The target, a bacterial DUF5615 domain-containing protein (possibly just one domain of it): MKIKLYLNENLSDDIAKRLRADGIDAVSSHETGMDTRDDHTQMQFAVSRERAIVSINKKDFIRIHLEYLKNGREHWGVILSNDIDHSVIYRRLLRLVGMLQADDIKNQLRRLHDFRR

The starting binder, a nanobody: QVQLVESGGGVVQPGRSLRLSCAASGSTSNIITMGWYRQAPGKQRELVASISRVAGFTNYADSVKGRFTISRDNSKNTMYLQMNSLKPEDTAVYYCYAQYLVEDDSDDLDVDMYWGQGTQVTVSS

Here is the predicted structure of the unmutated complex.
Amino acid sequence: MKIKLYLNENLSDDIAKRLRADGIDAVSSHETGMDTRDDHTQMQFAVSRERAIVSINKKDFIRIHLEYLKNGREHWGVILSNDIDHSVIYRRLLRLVGMLQADDIKNQLRRLHDFRR
Amino acid sequence: QVQLVESGGGVVQPGRSLRLSCAASGSTSNIITMGWYRQAPGKQRELVASISRVAGFTNYADSVKGRFTISRDNSKNTMYLQMNSLKPEDTAVYYCYAQYLVEDDSDDLDVDMYWGQGTQVTVSS
């Protein structure tokens, strides 16, 4: 199963568009009208669509991930990035999706930094 | 802070079983998830199985589902990988890992990965 992505509102929807041109199933919070909703609501939406959520808001999404684990709630992955150039984020997302399947990241928290190069 | 020690690797015939162990010592309260990666010669390291410390959620690579079982012993800080119905393609170095909660200098939270030394599993006729 291929990873499906949901990009949080701090990321340009251009990243999602480029990923889709590469054949990756990616959407942004801007494209789904979720960009004004709080982080928990966006997380619930991503989970309902079987999508890994991508964010530069590491503190808030680490806390959400830990809350999900504590409460026995499943999710389709949390992917964290530093606040870096969006072309670099795009390239690392390409690498991540090329190396992993959806089951590899389910209920996991991963760093895009680990997919540099 | 945390040390991971693997054991249980070896050479076995196809269809047989092995049980890997990973003992964690030190300050284990910051561990979020533990598991196993493997690396075959000339290949990238790939996830085999993982188990979250608190919730007990498990992940398995498709290639091992139904044959491998990850578990933990809460009383010994030890994680196990029961590998049944072993195949030649399971030949690899198996690494225990732990995902670790860290705090960076800017008051932000982050995570990092710690690895054991690896244990060789060889499945051949």

The site has two neighboring parts. A target helix presents the hydrophobic I62, L66 and L69 among lysines and an arginine, then runs into a loop at G72 to E74. Beside it, a target strand runs from Q108 to R111. The nanobody's CDR2 sits at the end of the helix, while CDR3 spans helix and strand. Residues are numbered sequentially along each chain, not by an antibody scheme.

All structures and binding changes here are computed predictions, not experimental observations. Each mutant is built on the best design so far, the incumbent, and compared with it.

## Mutant 1: S52K and D110N

In CDR2, S52 rests against target L69, while D110 in CDR3 forms a salt bridge with target K58. Swapping both is predicted to weaken binding severely, and no reliable pose emerges. A crowded lysine or the lost charge pairing could be responsible. The starting design stays.

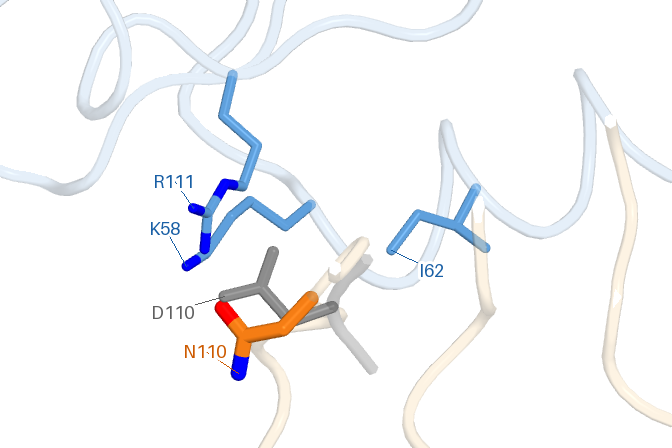
D110N laid onto the earlier pose near target K58, I62 and R111, with the old side chain gray, the new one orange and target residues blue. Throughout, dashed lines are the polar contacts of just the one model drawn; only those that persist from model to model count as bonds in the text.

## Mutant 2: L101I

L101 in CDR3 lies against L66 on the target helix. With isoleucine there, predicted binding is essentially unchanged. The new side chain also touches L66, as seems reasonable for one of equal size and similar greasiness. The swap is not kept.

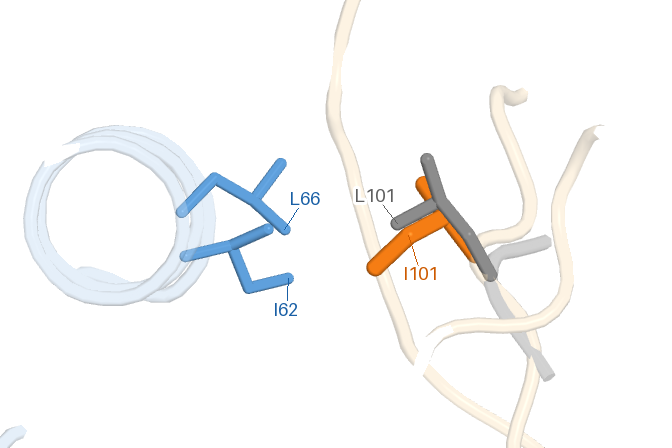
L101I beside target I62 and L66.

## Mutant 3: L101Y

The same leucine, on target L66, now becomes tyrosine. This mutant is predicted to bind more tightly and becomes the incumbent. Y101 still meets L66, so the gain may come from a broad ring covering the hydrophobic helix face better than leucine or isoleucine can.

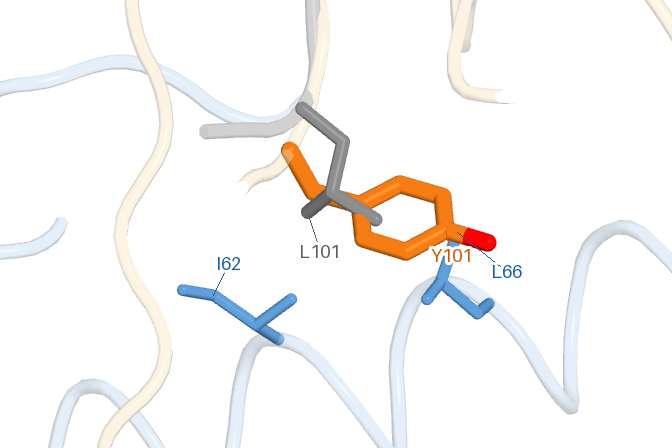
L101Y beside target I62 and L66.

## Mutant 4: N59D and D107E

N59 in CDR2 hydrogen-bonds to target Q108 and the backbone of D103 and K106. D107 in CDR3 holds target K59 through a salt bridge and a backbone hydrogen bond. With both swapped, the modelled interface deteriorates.

The pose shifts, and E107 keeps only the salt bridge. D59 bonds to target N107 instead of its old partners and lands near target E74, where like charges probably repel.

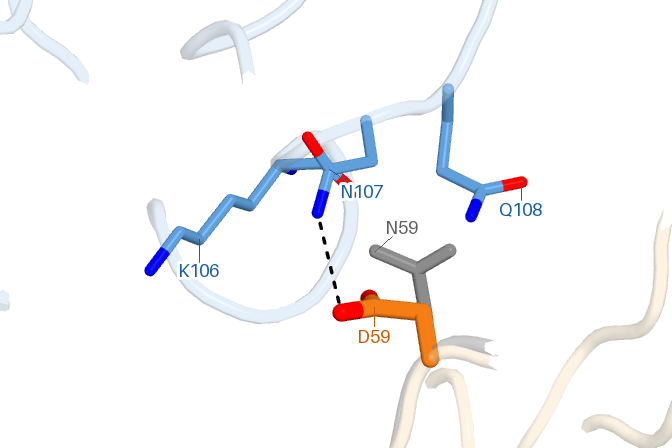
N59D near target K106, N107 and Q108, with the old binder laid onto the new pose.

## Mutant 5: A55I and F57Y

Both of these CDR2 residues touch target L69, and F57 also reaches target G72, R73, E74 and N107. The pair is predicted to impair binding greatly. The nanobody cannot be placed with confidence, so contacts offer no explanation, though extra bulk at the end of the helix is a plausible one.

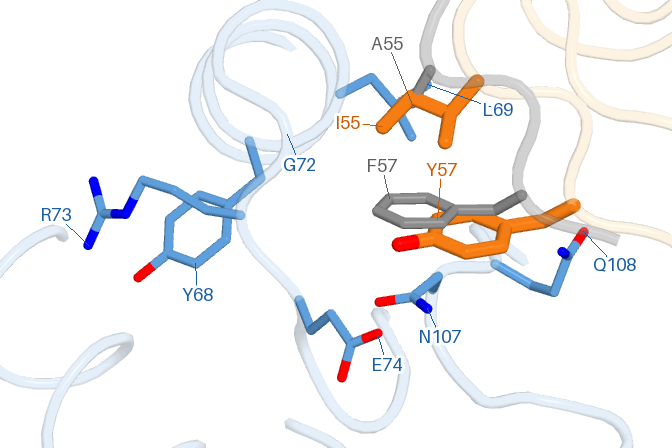
A55I and F57Y among target residues including L69, G72, R73, E74 and N107.

## Mutant 6: A55S and D107G

A55 leans on target L69, and D107 pairs with target K59. The swaps leave predicted binding about where it was, and neither is retained.

In a shifted pose, S55 hydrogen-bonds to the backbone of target L69 and touches K70, while G107 has no lasting contact. Gains and losses may cancel, or the K59 salt bridge may simply be worth little.

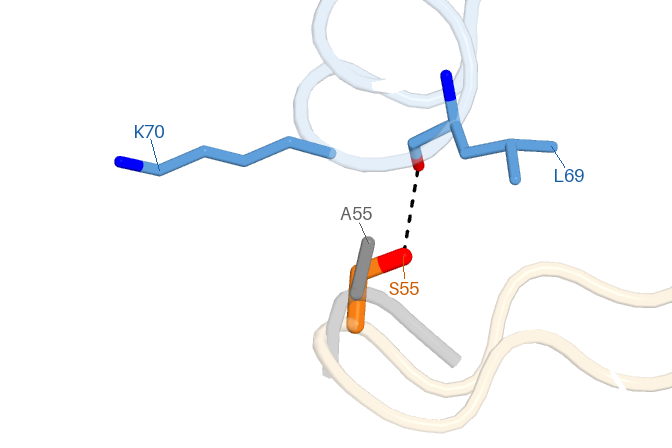
A55S near target L69 and K70, with the old binder laid onto the new pose.

## Mutant 7: Q99M and D108A

Within CDR3, Q99 hydrogen-bonds to the backbone of target L109, and D108 only grazes target K59. This mutant is predicted to bind far more weakly.

M99 touches target L109 but cannot replace the amide's bond, and A108 stays marginal. The binder's V111 also loses its backbone hydrogen bond to target R111, suggesting that CDR3's hold on the strand loosens.

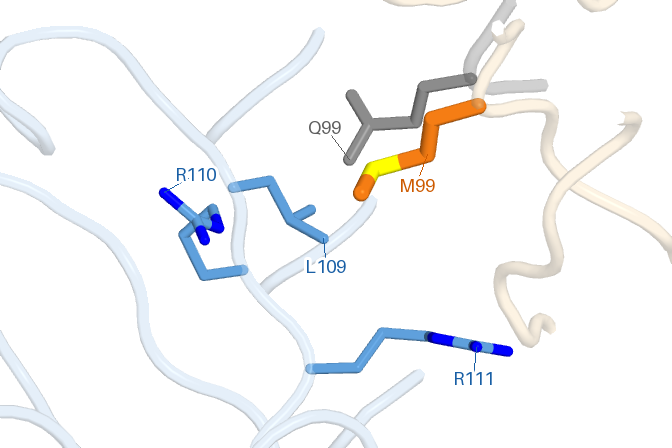
Q99M alongside target L109, R110 and R111.

## Mutant 8: F57M and M113Y

F57 nestles among target L69, G72, R73, E74 and N107, whereas M113 in CDR3 has no stable partner. The modelled interface improves, and both swaps enter the incumbent.

M57 keeps the ring's contacts except E74, and Y113 now lies against target R111. Nearby, the binder's V54 reaches target K70, while N59 loses its bonds to target D103 and Q108. Aromatic rings pair well with arginine, making Y113 a plausible contributor, but the swaps' effects cannot be separated.

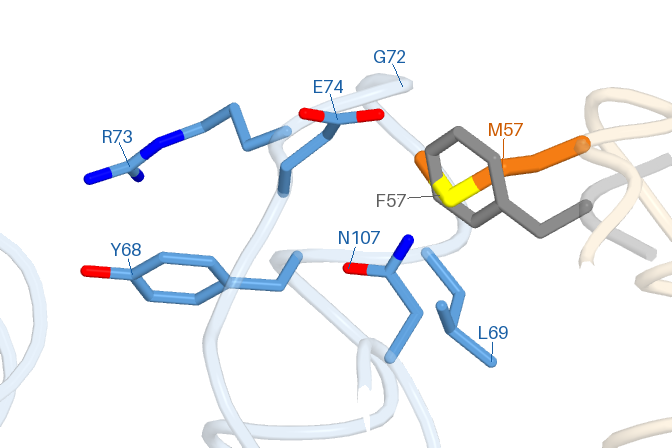
F57M among target Y68, L69, G72, R73, E74 and N107.

## Mutant 9: S50M and Y101R

S50 in CDR2 hydrogen-bonds to target Q108, and Y101 covers target L66. Together, the swaps are predicted to weaken binding sharply.

M50 gives up the hydrogen bond and presses on target N107, which the binder's N59 no longer holds. R101 hardly reaches L66. Both look mismatched: a large greasy group in a polar spot, and a charge on a hydrophobic patch.

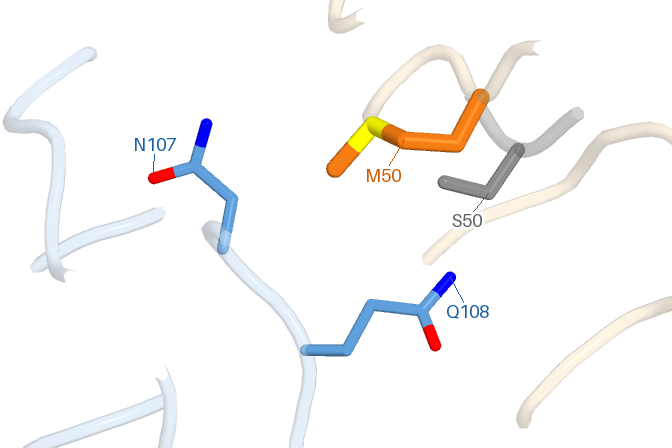
S50M near target N107 and Q108.

## Mutant 10: Y97L and V111Q

In CDR3, Y97 only brushes target Q108. V111 sits against target I62, L109 and R111, with a backbone hydrogen bond to the last. Much weaker binding is predicted for this mutant, which has no dependable pose. A longer, polar glutamine may fit badly in valine's largely hydrophobic niche, though losing Y97 could also matter.

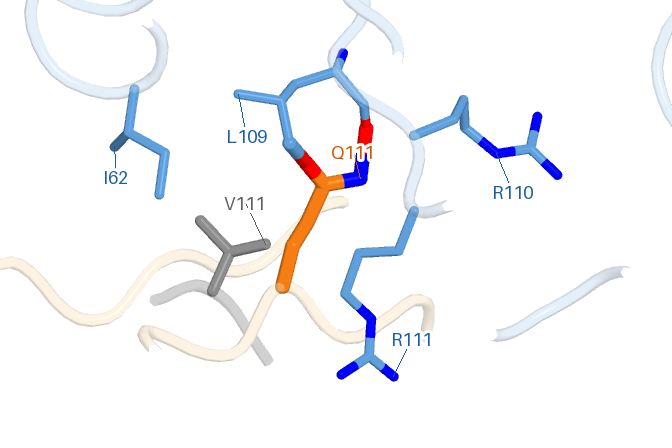
V111Q among target I62, L109, R110 and R111.

## Mutant 11: N59V

In the incumbent, N59 touches target N107 and hydrogen-bonds to it. This single swap is predicted to impair binding severely. V59 makes only glancing contact with target K106, N107 and Q108. Valine's side chain cannot hydrogen-bond and the earlier aspartate cannot donate, so the position appears to favor a neutral amide.

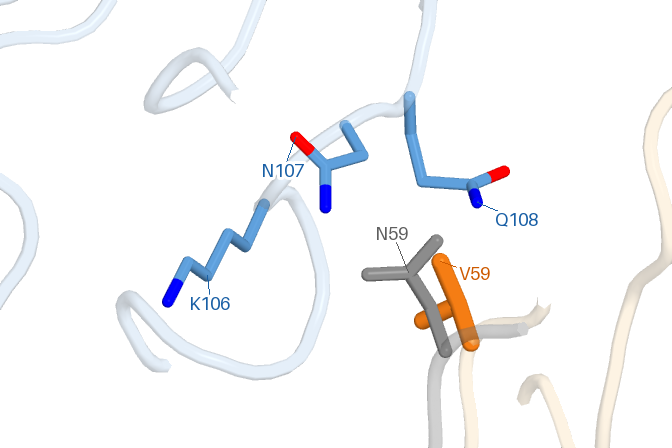
N59V beside target K106, N107 and Q108.

## Mutant 12: T33P and S50K

T33 in CDR1 is just within reach of target L69, and S50 bonds to target Q108. The modelled interface deteriorates drastically, leaving no trustworthy pose. Lysine, like methionine before it, may be too long for position 50, but proline could equally distort the backbone of CDR1.

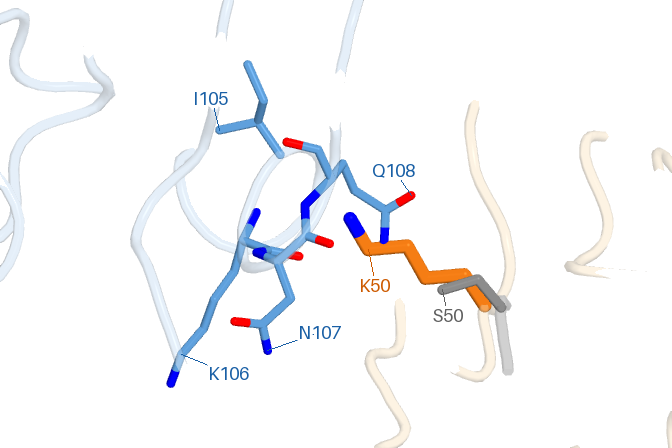
S50K laid onto the earlier pose near target I105, K106, N107 and Q108.

## Mutant 13: A55S and D107G

This pair returns on the newer incumbent, where A55 skims target L69, K70 and G72, and D107 still holds target K59. Again, predicted binding hardly moves, and the incumbent stands. S55 bonds to the backbone of target L69, while G107 all but lets go of K59. That salt bridge looks dispensable, at least alongside S55.

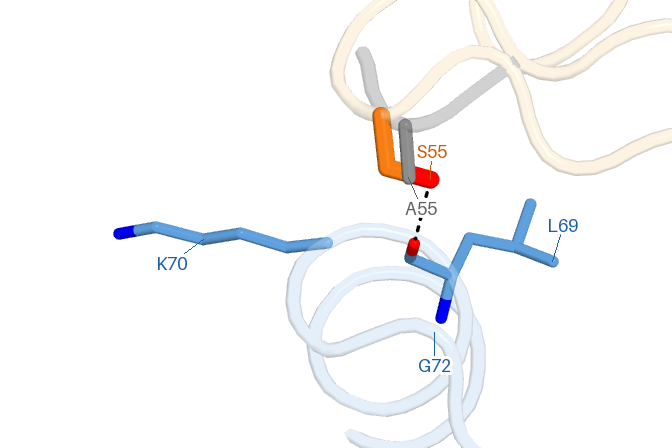
A55S beside target L69, K70 and G72.

## Mutant 14: V54Y and M57F

In CDR2, V54 touches target K70, and M57 contacts target L69, G72, R73 and N107. The swaps are predicted to strengthen binding, and both are carried forward.

Y54 spans target L69 and K70, and the restored F57 regains E74. The binder's A55 forms a backbone-to-backbone hydrogen bond with target L69, and N59 recovers its bonds to target D103 and Q108, although S50 loses its own to Q108. The two rings may together seat CDR2 more snugly around the end of the helix.

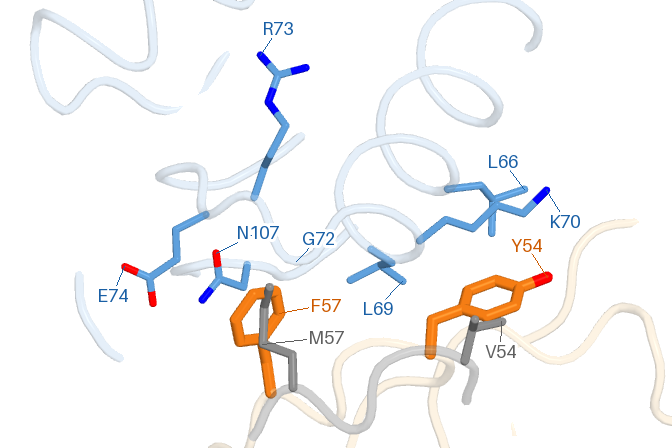
V54Y and M57F among target L66, L69, K70, G72, R73, E74 and N107.

## Mutant 15: F57Y

F57, back between target L69, N107 and the G72 to E74 loop, gains a hydroxyl. The mutant is predicted to bind about as tightly as the incumbent, so phenylalanine stays.

Y57 keeps those contacts and adds hydrogen bonds to the backbone of target G72 and R73, which may only repay the cost of shedding water. This tolerance casts suspicion on A55I in mutant 5, although the background differs.

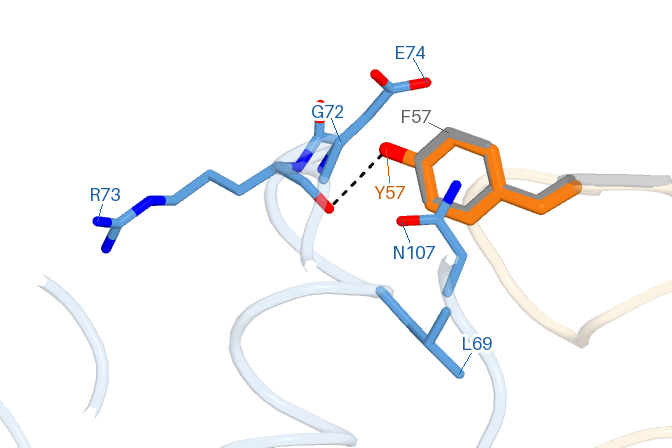
F57Y among target L69, G72, R73, E74 and N107.

## Mutant 16: F57L and Y101S

F57 lies along the target loop, and Y101 now covers both I62 and L66 on the target helix. Replacing the two rings is predicted to weaken binding greatly.

L57 scarcely reaches the old partners, S101 makes no persistent contact, and A55 loses its backbone bond to target L69. Lost packing at either position, or both, is the likely cause.

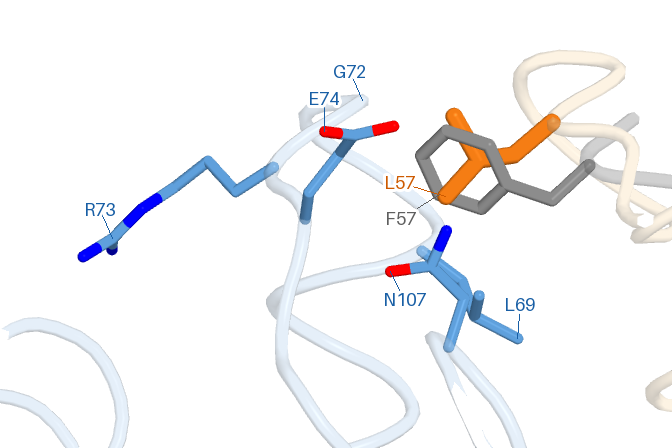
F57L among target L69, G72, R73, E74 and N107.

## Mutant 17: A55F and Y113F

A55 shares a backbone hydrogen bond with target L69, and Y113 rests on target R111. This mutant is predicted to bind more weakly. Yet F55 keeps the bond and adds contact with target G72, and F113 still meets R111. The contacts do not explain the decline.

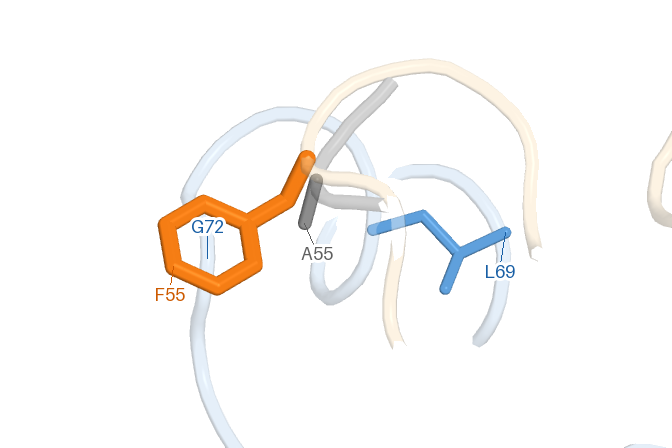
A55F beside target L69 and G72.

## Mutant 18: F57E

Glutamate replaces the ring that contacts target L69, N107 and the G72 to E74 loop. The modelled interface deteriorates badly.

E57 merely grazes target G72 and R73, and the binder's A55 and N59 lose hydrogen bonds. A carboxylate offers little hydrophobic surface and is probably repelled by target E74, which could unsettle the rest of CDR2.

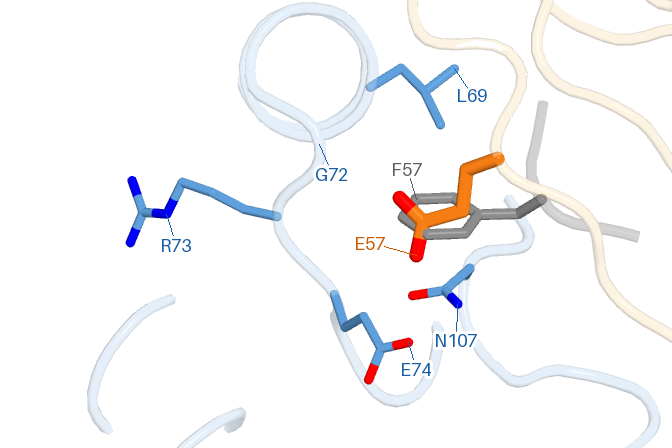
F57E among target L69, G72, R73, E74 and N107.

## The final design

The best design is mutant 14, which carries V54Y, L101Y and M113Y, with position 57 back at its original phenylalanine. It is predicted to bind far more tightly than the starting nanobody, and its interface is modelled with confidence.

Its sequence: QVQLVESGGGVVQPGRSLRLSCAASGSTSNIITMGWYRQAPGKQRELVASISRYAGFTNYADSVKGRFTISRDNSKNTMYLQMNSLKPEDTAVYYCYAQYYVEDDSDDLDVDYYWGQGTQVTVSS

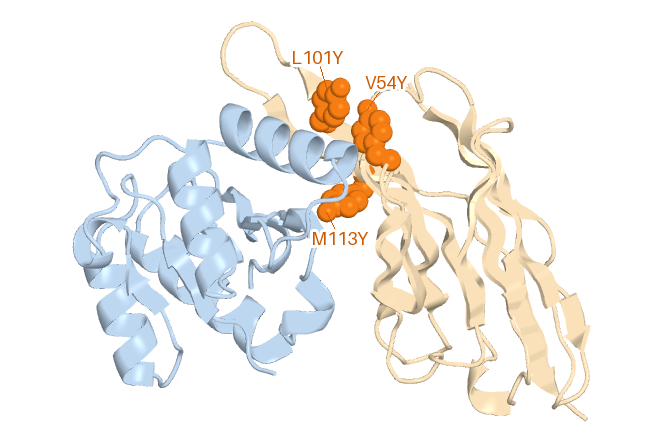
The final complex, with the target pale blue, the binder pale orange and side chains that differ from the start as orange spheres.

## What this target wants

The predictions favor aromatic side chains spread across the site: Y101 on target I62 and L66, Y54 on target L69 and K70, F57 against the following loop, and Y113 on target R111. Tyrosine serves about equally well at 57. Of the three added tyrosines, only Y101 has its benefit isolated by a single swap.

Along the target strand and the residues leading into it, the models favor hydrogen-bonding amides at binder positions 59 and 99 and a compact hydrophobic residue at 111, with the clearest evidence for N59. The binder's D110 and D112 keep salt bridges to target K58 and R111, while D107 appears less important.

The clearest things to avoid for predicted binding are a negative charge at 57 and the loss of hydrogen bonding at 59. Paired swaps also argue, less directly, against long side chains at 50 and 52, bulk at 55, and a small polar or charged residue at 101.